# Questions and answers on a nanobody against a phosphopantetheinyl transferase domain

The target is the 4'-phosphopantetheinyl transferase domain-containing protein from unclassified Bdellovibrionales.

Target sequence: MIYKIFSGNAPIPTDILKQFTSSVRAQSYYYSRMALLECLQSMDQPGELTDLNIINHHHLEKFPNFLVSLSHTQNVGAGVIAATKECQSIGMDIEFCTRLIDPKTSKFFKTLHDQEHGGDNLLWLWVKKEASFKALSSTILNKTLVLTDIWIRGDEFGLIKNPQTLGKIILNEENVLGQKLLVAIALLF

Starting nanobody, the first reference, numbered sequentially along the chain: QVQLVESGGGLVQAGGSLRLACIASGRTLDIELTAWFRQAPGKEREFVAAIGLEYGPRYYGESVKGRFTISRDNAKNTVYLQMNRLKPEDTAVYFCAASDSDDALELKPSTFQFWGQGTQVTVSS

Folding the sequences together gives this model.
Amino acid sequence: MIYKIFSGNAPIPTDILKQFTSSVRAQSYYYSRMALLECLQSMDQPGELTDLNIINHHHLEKFPNFLVSLSHTQNVGAGVIAATKECQSIGMDIEFCTRLIDPKTSKFFKTLHDQEHGGDNLLWLWVKKEASFKALSSTILNKTLVLTDIWIRGDEFGLIKNPQTLGKIILNEENVLGQKLLVAIALLF
Amino acid sequence: QVQLVESGGGLVQAGGSLRLACIASGRTLDIELTAWFRQAPGKEREFVAAIGLEYGPRYYGESVKGRFTISRDNAKNTVYLQMNRLKPEDTAVYFCAASDSDDALELKPSTFQFWGQGTQVTVSS
């Protein structure tokens, strides 16, 4: 498993910019895919942006033995690649540690089944839930799956209907643009 | 520019079902989050459901969770709202809305840039 963070002020290519009227969407699209290209290069798999067509929710069309997940936040993109032999699925989410979560929003993701060590940091719970959902949604064709159907207990996750642990979460911190960035990666086994 | 067109509204008896569709056209790559809101007479717009990009999570208002399902068909640039076990309290104009950023996860009308014209749903007792 390898992940990369792409950030900075690199100009977005004109052929990408012309596909959008929103600069926010153009940047998130480009930066997250540049992060995936860096993952491929680190794996000695040269590629171009046109090689990054994602199929079946988590596979690169041209690299069917790779599981992928993308995430972005303000001025930052991220991508992760794992081999299909390492896990069933993978999910990724990133957020700056300075992001404020409105407590009223917690009803969309926090439940009584969640058990966090070290306090009530809603942002950490949020990124773990988002990563876990992405990992689960690619293998579970549940039309009604929502964040509140997932329990988080430390670095483990599963479904509320089943007490069995379904996967593990890797939580890292990165320094990006002079700020701390949370990186959550959920591995479904 | 993104355009959103709703369809599927109408009159239905309590306990019945309806399926709303929101068809997006134009620069649909600008969309990161699509949502349904509703507005009953004399009330403010209420969040109903939202769906993110492909593989993104789904969100439901408490009053509709378990009864409504949001889904996406990317080949048709369409987001659906399946409404089951409808109640008279579900009577409202239903609006499709879209945002170019998931930073709008407060799920408030003010954080969405693109809106449809709305479709009336009436649930009779």
């Amino acid at each position: 498993m390898i992940y990369k963070i792409f950030s900075g002020n690199a100009p977005i290519p004109t052929d990408i910019l012309k596909q959008f009227t929103s600069s926010v969407r153009a940047q998130s699209y480009y930066y997250s895919r540049m992060a995936l290209l860096e993952c491929l290069q680190s794996m000695d798999q040269p590629g171009e942006l046109t090689d990054l067509n994602i199929i079946n929710h988590h596979h690169l069309e041209k690299f069917p033995n790779f599981l992928v997940s993308l995430s972005h936040t303000q001025n930052v993109g991220a991508g992760v690649i794992a081999a299909t032999k390492e896990c069933q699925s993978i999910g990724m989410d990133i957020e700056f540690c300075t992001r404020l979560i409105d407590p009223k929003t917690s009803k969309f993701f926090k439940t009584l089944h969640d058990q966090e060590h070290g306090g009530d940091n809603l942002l950490w719970l949020w990124v773990k839930k988002e990563a876990s959902f992405k990992a689960l949604s690619s293998t579970i064709l549940n039309k009604t799956l929502v964040l509140t159907d997932i329990w988080i207990r430390g670095d483990e996750f599963g479904l509320i209907k089943n007490p069995q642990t379904l996967g593990k979460i890797i939580l890292n911190e990165e320094n990006v643009l002079g700020q701390k960035l949370l990186v959550a990666i959920a591995l479904l086994f | 520019q993104v355009q959103l067109v709703e369809s599927g509204g109408g009159l239905v008896q309590a306990g019945g079902s309806l399926r709303l569709a929101c068809i997006a056209s134009g620069r649909t790559l600008d969309i990161e989050l699509t949502a349904w809101f509703r507005q009953a007479p004399g009330k403010e717009r209420e969040f109903v459901a939202a769906i993110g990009l492909e593989y993104g999570p789904r969100y439901y208002g408490e009053s509709v969770k378990g009864r409504f399902t949001i889904s996406r068909d990317n080949a048709k640039n369409t987001v659906y709202l399946q409404m089951n076990r409808l109640k008279p309290e579900d009577t409202a104009v239903y609006f499709c809305a879209a945002s170019d950023s998931d930073d709008a996860l407060e799920l408030k009308p003010s954080t969405f840039q693109f809106w449809g014209q709305g479709t009336q749903v009436t649930v009779s007792s």

All structures and binding outcomes here come from computation; none was measured in an experiment.

## 1. Positions 55 and 106

Is a design with two mutations, Y to I at position 55 (CDR2) and E to R at position 106 (CDR3), expected to increase the affinity of the binder for the target?

Result: No; a decrease is expected, and the reference stays as it is. In the reference, Y55 packs on the target's H57 and hydrogen-bonds to its backbone, while E106 sits near the target's D102, a like charge. Neither new side chain can be placed with confidence. Isoleucine has no polar side-chain group to replace tyrosine's hydrogen bond, which may contribute; R106 should suit D102 on charge, but no such contact is reliably modelled.

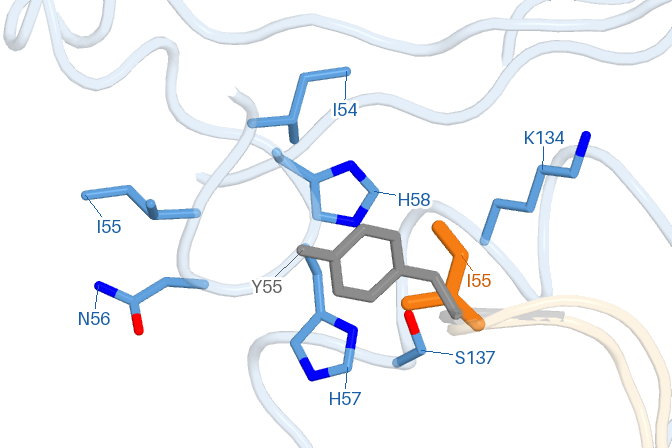
Y to I at position 55, with the target's H57, H58 and K134 among the residues drawn; the old side chain is gray, the new one orange and the target's residues blue. Each close-up shows one of several predicted models, with close polar atoms joined by dashes; the text counts only contacts that most of the models share.

## 2. Positions 29 and 107

Explain what L to M at position 29 (CDR1) and L to Y at position 107 (CDR3) do together to the binding of the binder.

Result: They are predicted to leave binding about unchanged, so the reference is kept. L29 packs on the target's Q19 and F20, and its backbone hydrogen-bonds to R25. M29 keeps the F20 contact and the backbone bond, trading Q19 for the target's Y29. Residue 107 packs on the target's F108 either way. A likely reason for the small effect is that both replacements are still large enough to cover the same greasy surface.

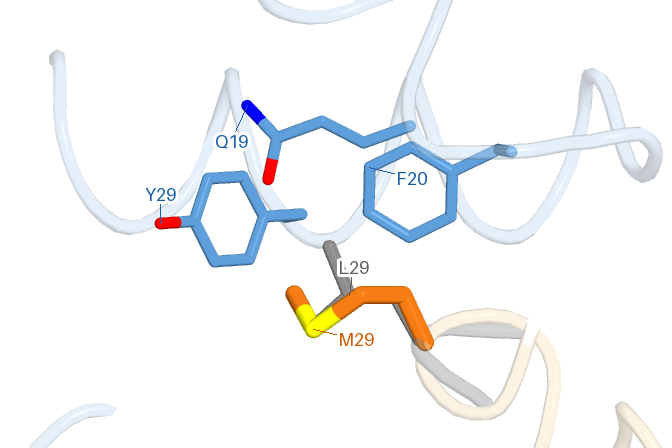
L to M at position 29, with the target's Q19, F20 and Y29.

## 3. Positions 32 and 105

With respect to the target, would you kindly let me know whether the variant with E to Q at position 32 (CDR1) and L to F at position 105 (CDR3) is predicted to be an improvement on the reference?

Result: No, roughly equal, and the reference does not change. E32 packs on the target's R25 and hydrogen-bonds to H72; Q32 keeps the packing but bonds to S28 instead. L105 packs on the target's W126, whereas the larger, aromatic F105 also reaches E95, R99, I101 and L123. Elsewhere, R27 loses its hydrogen bond to the backbone of K18, and the backbone of L29 loses its bond to R25. These gains and losses may offset one another.

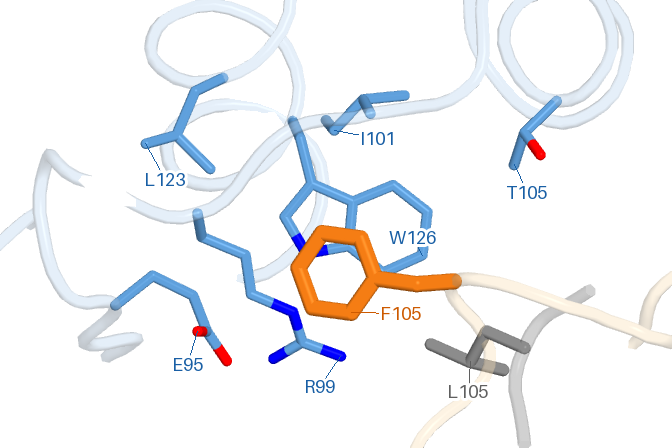
L to F at position 105, with the target's R99, I101, L123 and W126 among the residues drawn.

## 4. Positions 55 and 57

Is the pair Y to Q at position 55 and P to A at position 57, both in CDR2, expected to increase the affinity of the binder for the target?

Result: No; essentially no change is expected, and the reference stands. Q55 keeps the packing on the target's H57 and the hydrogen bond to its backbone, and adds contact with K134. P57 packs on the target's E130, F133 and L147; the smaller A57 gives up E130 only. Since glutamine can still hydrogen-bond, the polar role of position 55 seems to survive the loss of the aromatic ring.

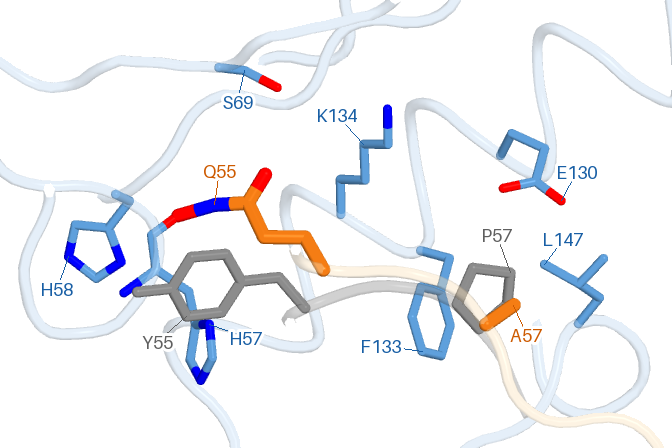
Y to Q at position 55 and P to A at position 57, with the target's H57, E130, F133, K134 and L147 among the residues drawn.

## 5. Positions 55 and 56

Explain what Y to K at position 55 and G to N at position 56, neighbors in CDR2, do to the binding of the binder.

Result: They are predicted to impair binding, and the reference is retained. K55 still packs on the target's H57, and its backbone gains a hydrogen bond to S137, but its side chain also lies against K134. Placing one positive charge beside another is a plausible cost. Residue 56 only grazes the target's F133 before and after, and P57 loses its contact with L147. The two mutations were not separated, so the blame cannot be assigned.

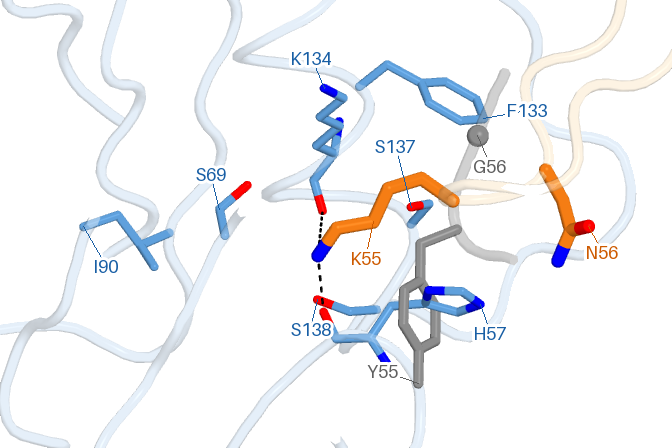
Y to K at position 55 and G to N at position 56, with the target's H57, F133, K134 and S137 among the residues drawn.

## 6. Positions 27 and 56

With respect to the target, would you kindly let me know whether the variant with R to N at position 27 (CDR1) and G to I at position 56 (CDR2) is predicted to be an improvement on the reference?

Result: Yes, an improvement, and this design becomes the new reference. R27 hydrogen-bonds to the backbone of the target's K18 and packs on T21; N27 keeps only the T21 contact. I56, like G56, merely skims F133. Nearby, Y55 now packs on K134, D100 on V24 and L105 on R99. Removing a positive charge from the neighborhood of K18 may help, but the contacts do not settle which mutation matters.

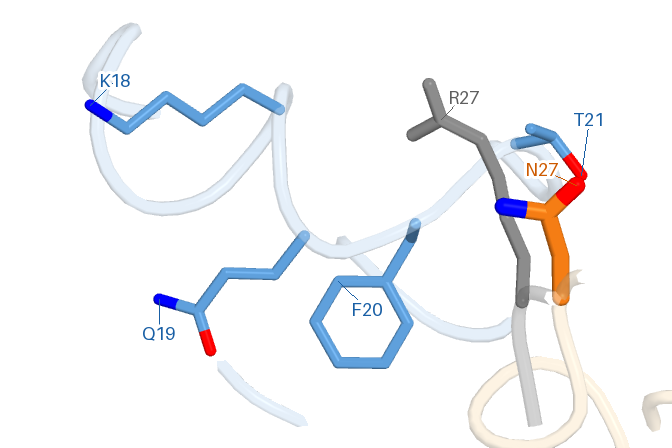
R to N at position 27, with the target's K18, Q19, F20 and T21.

## 7. Positions 100 and 103

Is the combination of D to G at position 100 and D to E at position 103, both in CDR3, expected to increase the affinity of the binder for the target?

Result: No; a large decrease is expected, and the reference is unchanged. D100 hydrogen-bonds to the target's S22 and packs on S22 and V24, while D103 forms a salt bridge with R99. G100 has no side chain to offer and only brushes R25. E103 keeps the negative charge, yet makes just slight contact with T73, Q74 and R99. Losing both polar anchors at once is a reasonable explanation, though their shares are unknown.

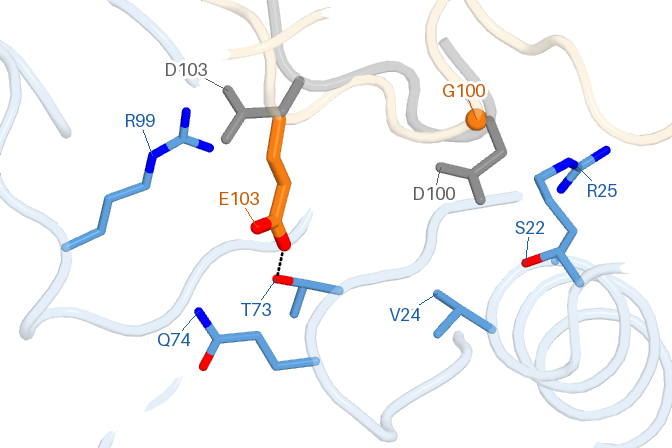
D to G at position 100 and D to E at position 103, with the target's S22, V24, R25 and R99 among the residues drawn.

## 8. Positions 54, 100 and 107

Explain what E to N at position 54 (CDR2), D to N at position 100 and L to V at position 107 (both CDR3) do together to the binding of the binder.

Result: They are predicted to impair binding severely, and the reference stays in place. N54 still packs on the target's H57, and V107 still packs on F108. The clearest change is at position 100, where asparagine loses the hydrogen bond to S22 and the V24 contact, touching S22 and R25 only lightly. Asparagine is polar but uncharged, so the missing negative charge may matter here, although three mutations arrived together.

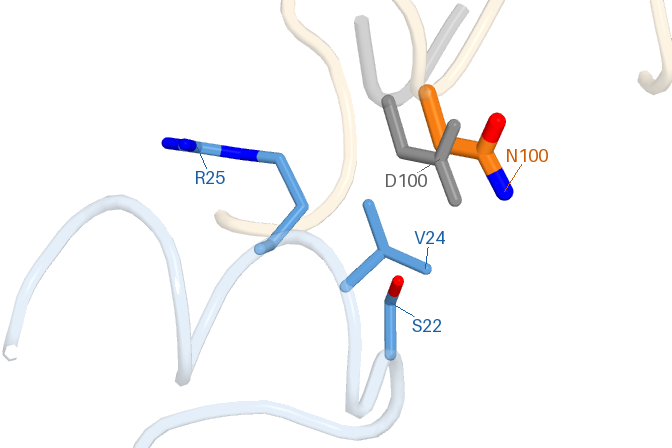
D to N at position 100, with the target's S22, V24 and R25.

## 9. Positions 57, 59 and 107

With respect to the target, would you kindly let me know whether the variant with P to L at position 57, Y to V at position 59 (both CDR2) and L to I at position 107 (CDR3) is predicted to be an improvement on the reference?

Result: No, a step backward, so the reference is kept. Y59 packs on the target's F108 and L147 and hydrogen-bonds to E130; V59 retains only F108. L57 keeps F133 and L147 but loses E130, and I107 has no steady contact where L107 met F108. E54 gains a salt bridge with R25, which evidently does not compensate. Valine cannot hydrogen-bond through its side chain, a likely part of the loss.

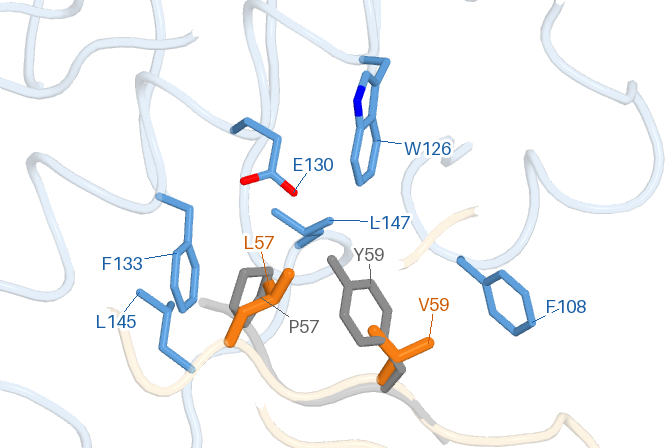
P to L at position 57 and Y to V at position 59, with the target's F108, E130, F133 and L147 among the residues drawn.

## 10. Positions 52 and 57

Is the pair G to K at position 52 and P to T at position 57, both in CDR2, expected to increase the affinity of the binder for the target?

Result: Yes, an increase is expected, and this design becomes the reference. G52 has no steady contact with the target, whereas K52 forms a salt bridge with E130. T57 keeps the packing on F133 and L147 and gives up E130. Alongside, E54 gains a salt bridge with the target's R33, and Y55 a hydrogen bond to the backbone of L70. The new pairing of opposite charges is an attractive explanation, but T57 came with it.

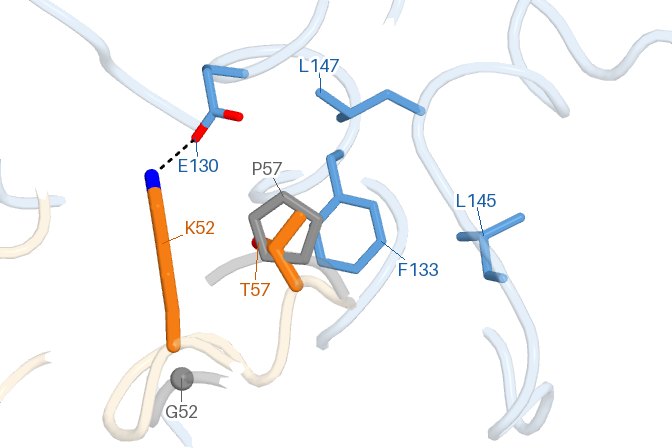
P to T at position 57 and G to K at position 52, with the target's E130, F133, L145 and L147.

## 11. Positions 54 and 105

Explain what E to L at position 54 (CDR2) and L to V at position 105 (CDR3) do to the binding of the binder.

Result: They are predicted to impair binding, and the reference remains. L54 keeps the packing on the target's H57 and the backbone hydrogen bond to it, but loses the salt bridge with R33. V105 still packs on R99, I101 and W126, without the backbone hydrogen bond to T105. An uncharged leucine cannot pair with R33, which probably accounts for some of the decline; the rest could come from position 105.

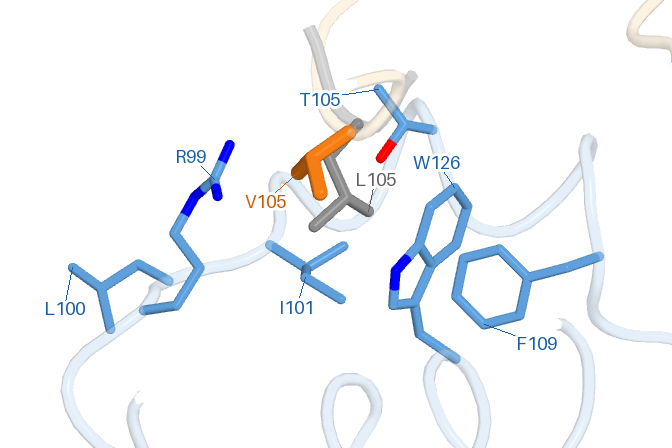
L to V at position 105, with the target's R99, I101, T105 and W126 among the residues drawn.

## 12. Positions 27, 55 and 56

With respect to the target, would you kindly let me know whether the variant with N to Q at position 27 (CDR1), Y to T at position 55 and I to G at position 56 (both CDR2) is predicted to be an improvement on the reference?

Result: No, roughly equal, and the reference carries on. Q27 packs on the target's T21 just as N27 does. T55 keeps K134 but loses H57 and the hydrogen bond to the backbone of L70. G56 grazes F133, as I56 does. Glutamine is uncharged and polar like asparagine, which fits the quiet result at position 27; why losing tyrosine's contacts costs so little is not explained by the model.

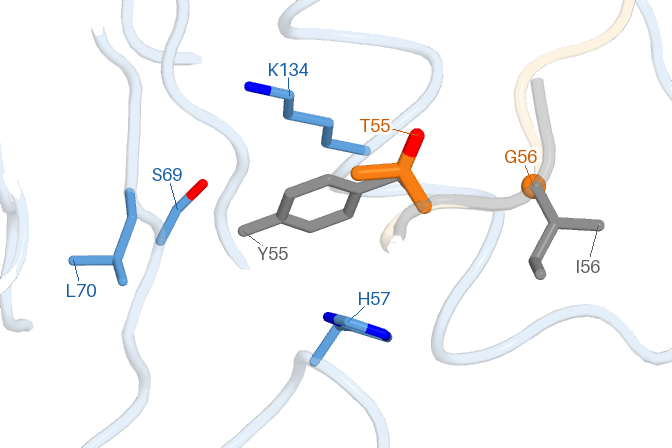
Y to T at position 55 and I to G at position 56, with the target's H57, S69, L70 and K134.

## 13. Positions 27 and 55

Is the combination of N to L at position 27 (CDR1) and Y to H at position 55 (CDR2) expected to increase the affinity of the binder for the target?

Result: No; a large decrease is expected, and the reference is untouched. L27 still packs on the target's T21. H55 keeps K134 but loses H57 and the bond to L70's backbone, much as T55 did without such a penalty. D100 also loses V24. A greasy leucine in a polar spot may be unfavorable, but the contacts do not fully explain so large a drop.

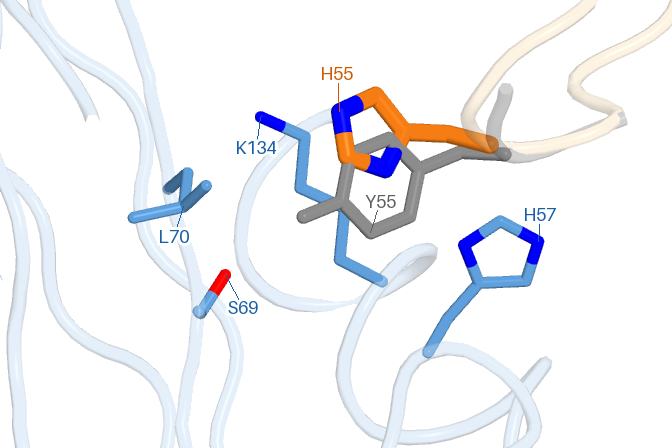
Y to H at position 55, with the target's H57, S69, L70 and K134.

## 14. Positions 27 and 33

Explain what N to R at position 27 and L to M at position 33, both in CDR1, do to the binding of the binder.

Result: They are predicted to impair binding strongly, and the reference holds. R27 packs on the target's T21 and gains hydrogen bonds to the backbones of K18 and Q19, so the contact list alone would suggest a gain. Residue 33 has no steady contact with the target in either form. Bringing a positive charge back near K18 could outweigh the new bonds, but a hidden effect of M33 cannot be excluded.

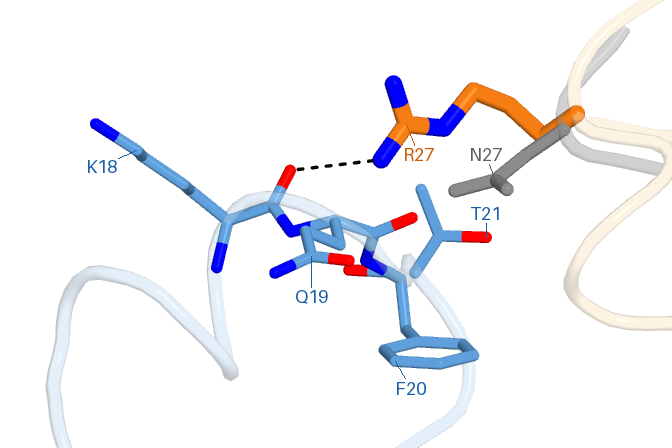
N to R at position 27, with the target's K18, Q19, F20 and T21.

## 15. Positions 55 and 57

With respect to the target, would you kindly let me know whether the variant with Y to K at position 55 and T to E at position 57, both in CDR2, is predicted to be an improvement on the reference?

Result: No, a large step backward, and the reference stays. K55 packs on the target's K134 but loses H57 and the hydrogen bond to the backbone of L70. E57 still packs on F133 and L147, yet now sits close to E130. Both mutations thus put like charges together, a probable source of the harm. Y60 also loses V146, and K65 its hydrogen bond to T148.

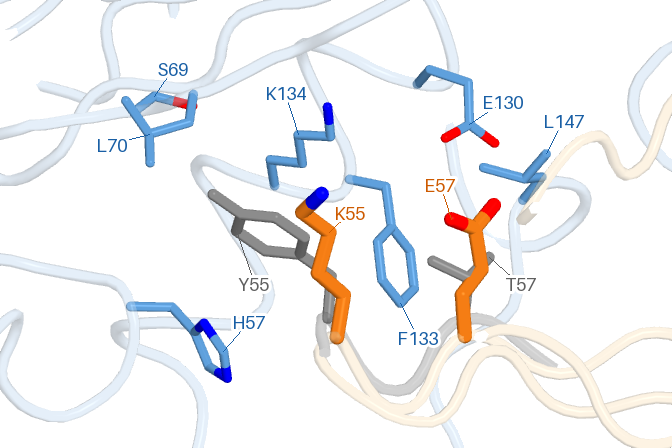
Y to K at position 55 and T to E at position 57, with the target's H57, E130, F133, K134 and L147 among the residues drawn.

## 16. Positions 32, 56 and 58

Is the set E to R at position 32 (CDR1), I to G at position 56 and R to P at position 58 (both CDR2) expected to increase the affinity of the binder for the target?

Result: Yes, an increase is expected, and this design is the new reference. R58 packs on the target's K143 and hydrogen-bonds to its backbone; P58 packs on F133 and V146 instead. R32 still packs on R25, despite the like charge, and swaps its bond to H72 for one to S28. G56 grazes F133, as before. Exchanging a charge beside K143 for nonpolar packing may help, though the three effects are not separated.

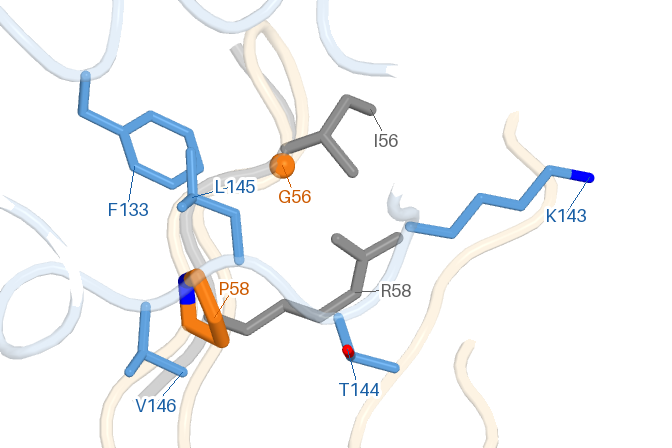
R to P at position 58 and I to G at position 56, with the target's F133, K143 and V146 among the residues drawn.

## 17. Positions 30 and 56

Explain what D to G at position 30 (CDR1) and G to N at position 56 (CDR2) do to the binding of the binder.

Result: They are predicted to impair binding severely, and the reference is not replaced. D30 packs on the target's T21 and S22 and hydrogen-bonds to the backbones of both; G30 only brushes T21 and R25. L29 loses F20 and its backbone bond to R25, and D100 loses its packing on S22. Glycine has no side chain to make those bonds, the likeliest reason, while N56 touches F133 as faintly as G56 did.

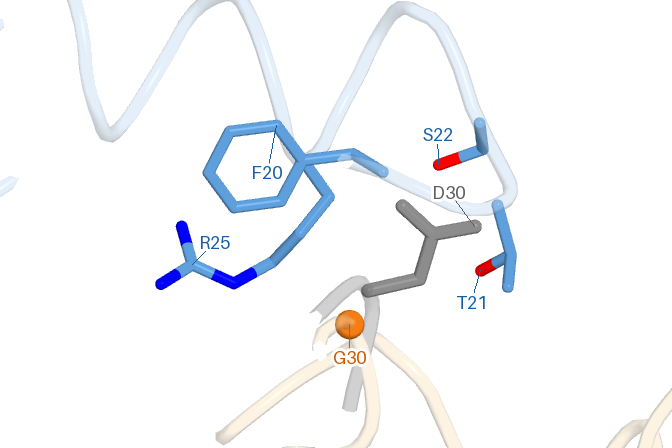
D to G at position 30, with the target's F20, T21, S22 and R25.

## The best design

The last reference, from the design with R32, G56 and P58, is the overall best, and is predicted to bind far better than the start. It differs from the start by N27, R32, K52, T57 and P58.

Final sequence: QVQLVESGGGLVQAGGSLRLACIASGNTLDIRLTAWFRQAPGKEREFVAAIKLEYGTPYYGESVKGRFTISRDNAKNTVYLQMNRLKPEDTAVYFCAASDSDDALELKPSTFQFWGQGTQVTVSS

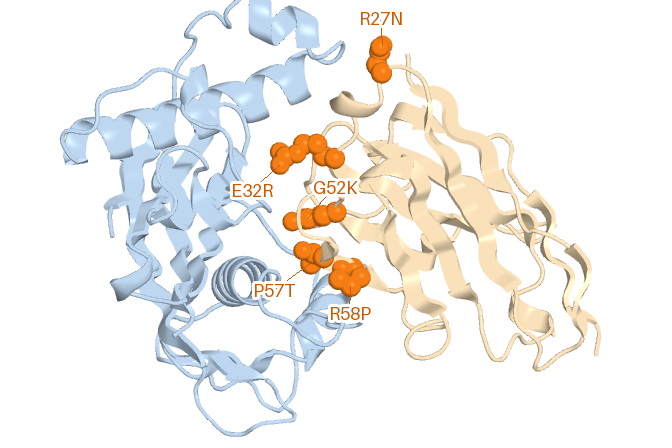
The whole final complex, with the target pale blue, the binder pale orange and the side chains that differ from the start as orange spheres.

## What does this target want from a binder?

The predictions favor acidic side chains at D30 and D100, which hold the target's T21 and S22; every replacement tried there did badly, though always in company. D103 and E54 pair with the target's arginines and are best left alone. K52 suits E130, and Y59 adds a hydrogen bond to the same residue.

Nonpolar contact matters around the target's F108, F133, W126 and L147. Leucine is a sound choice at 105 and 107: larger aromatics there came out about even, while smaller or branched V and I appeared only in weaker designs. Position 57 accepts P, A or T, and P58 fits the best design.

At position 27, a small polar N or Q seems preferable to R or L. Position 55 tolerates Y, Q or T, whereas K came out worse both times. Above all, avoid positive charge near K18 and K134 and negative charge near E130. R32 beside R25 shows that this is a tendency, not a law. Most mutations were tested together, so these lessons remain provisional.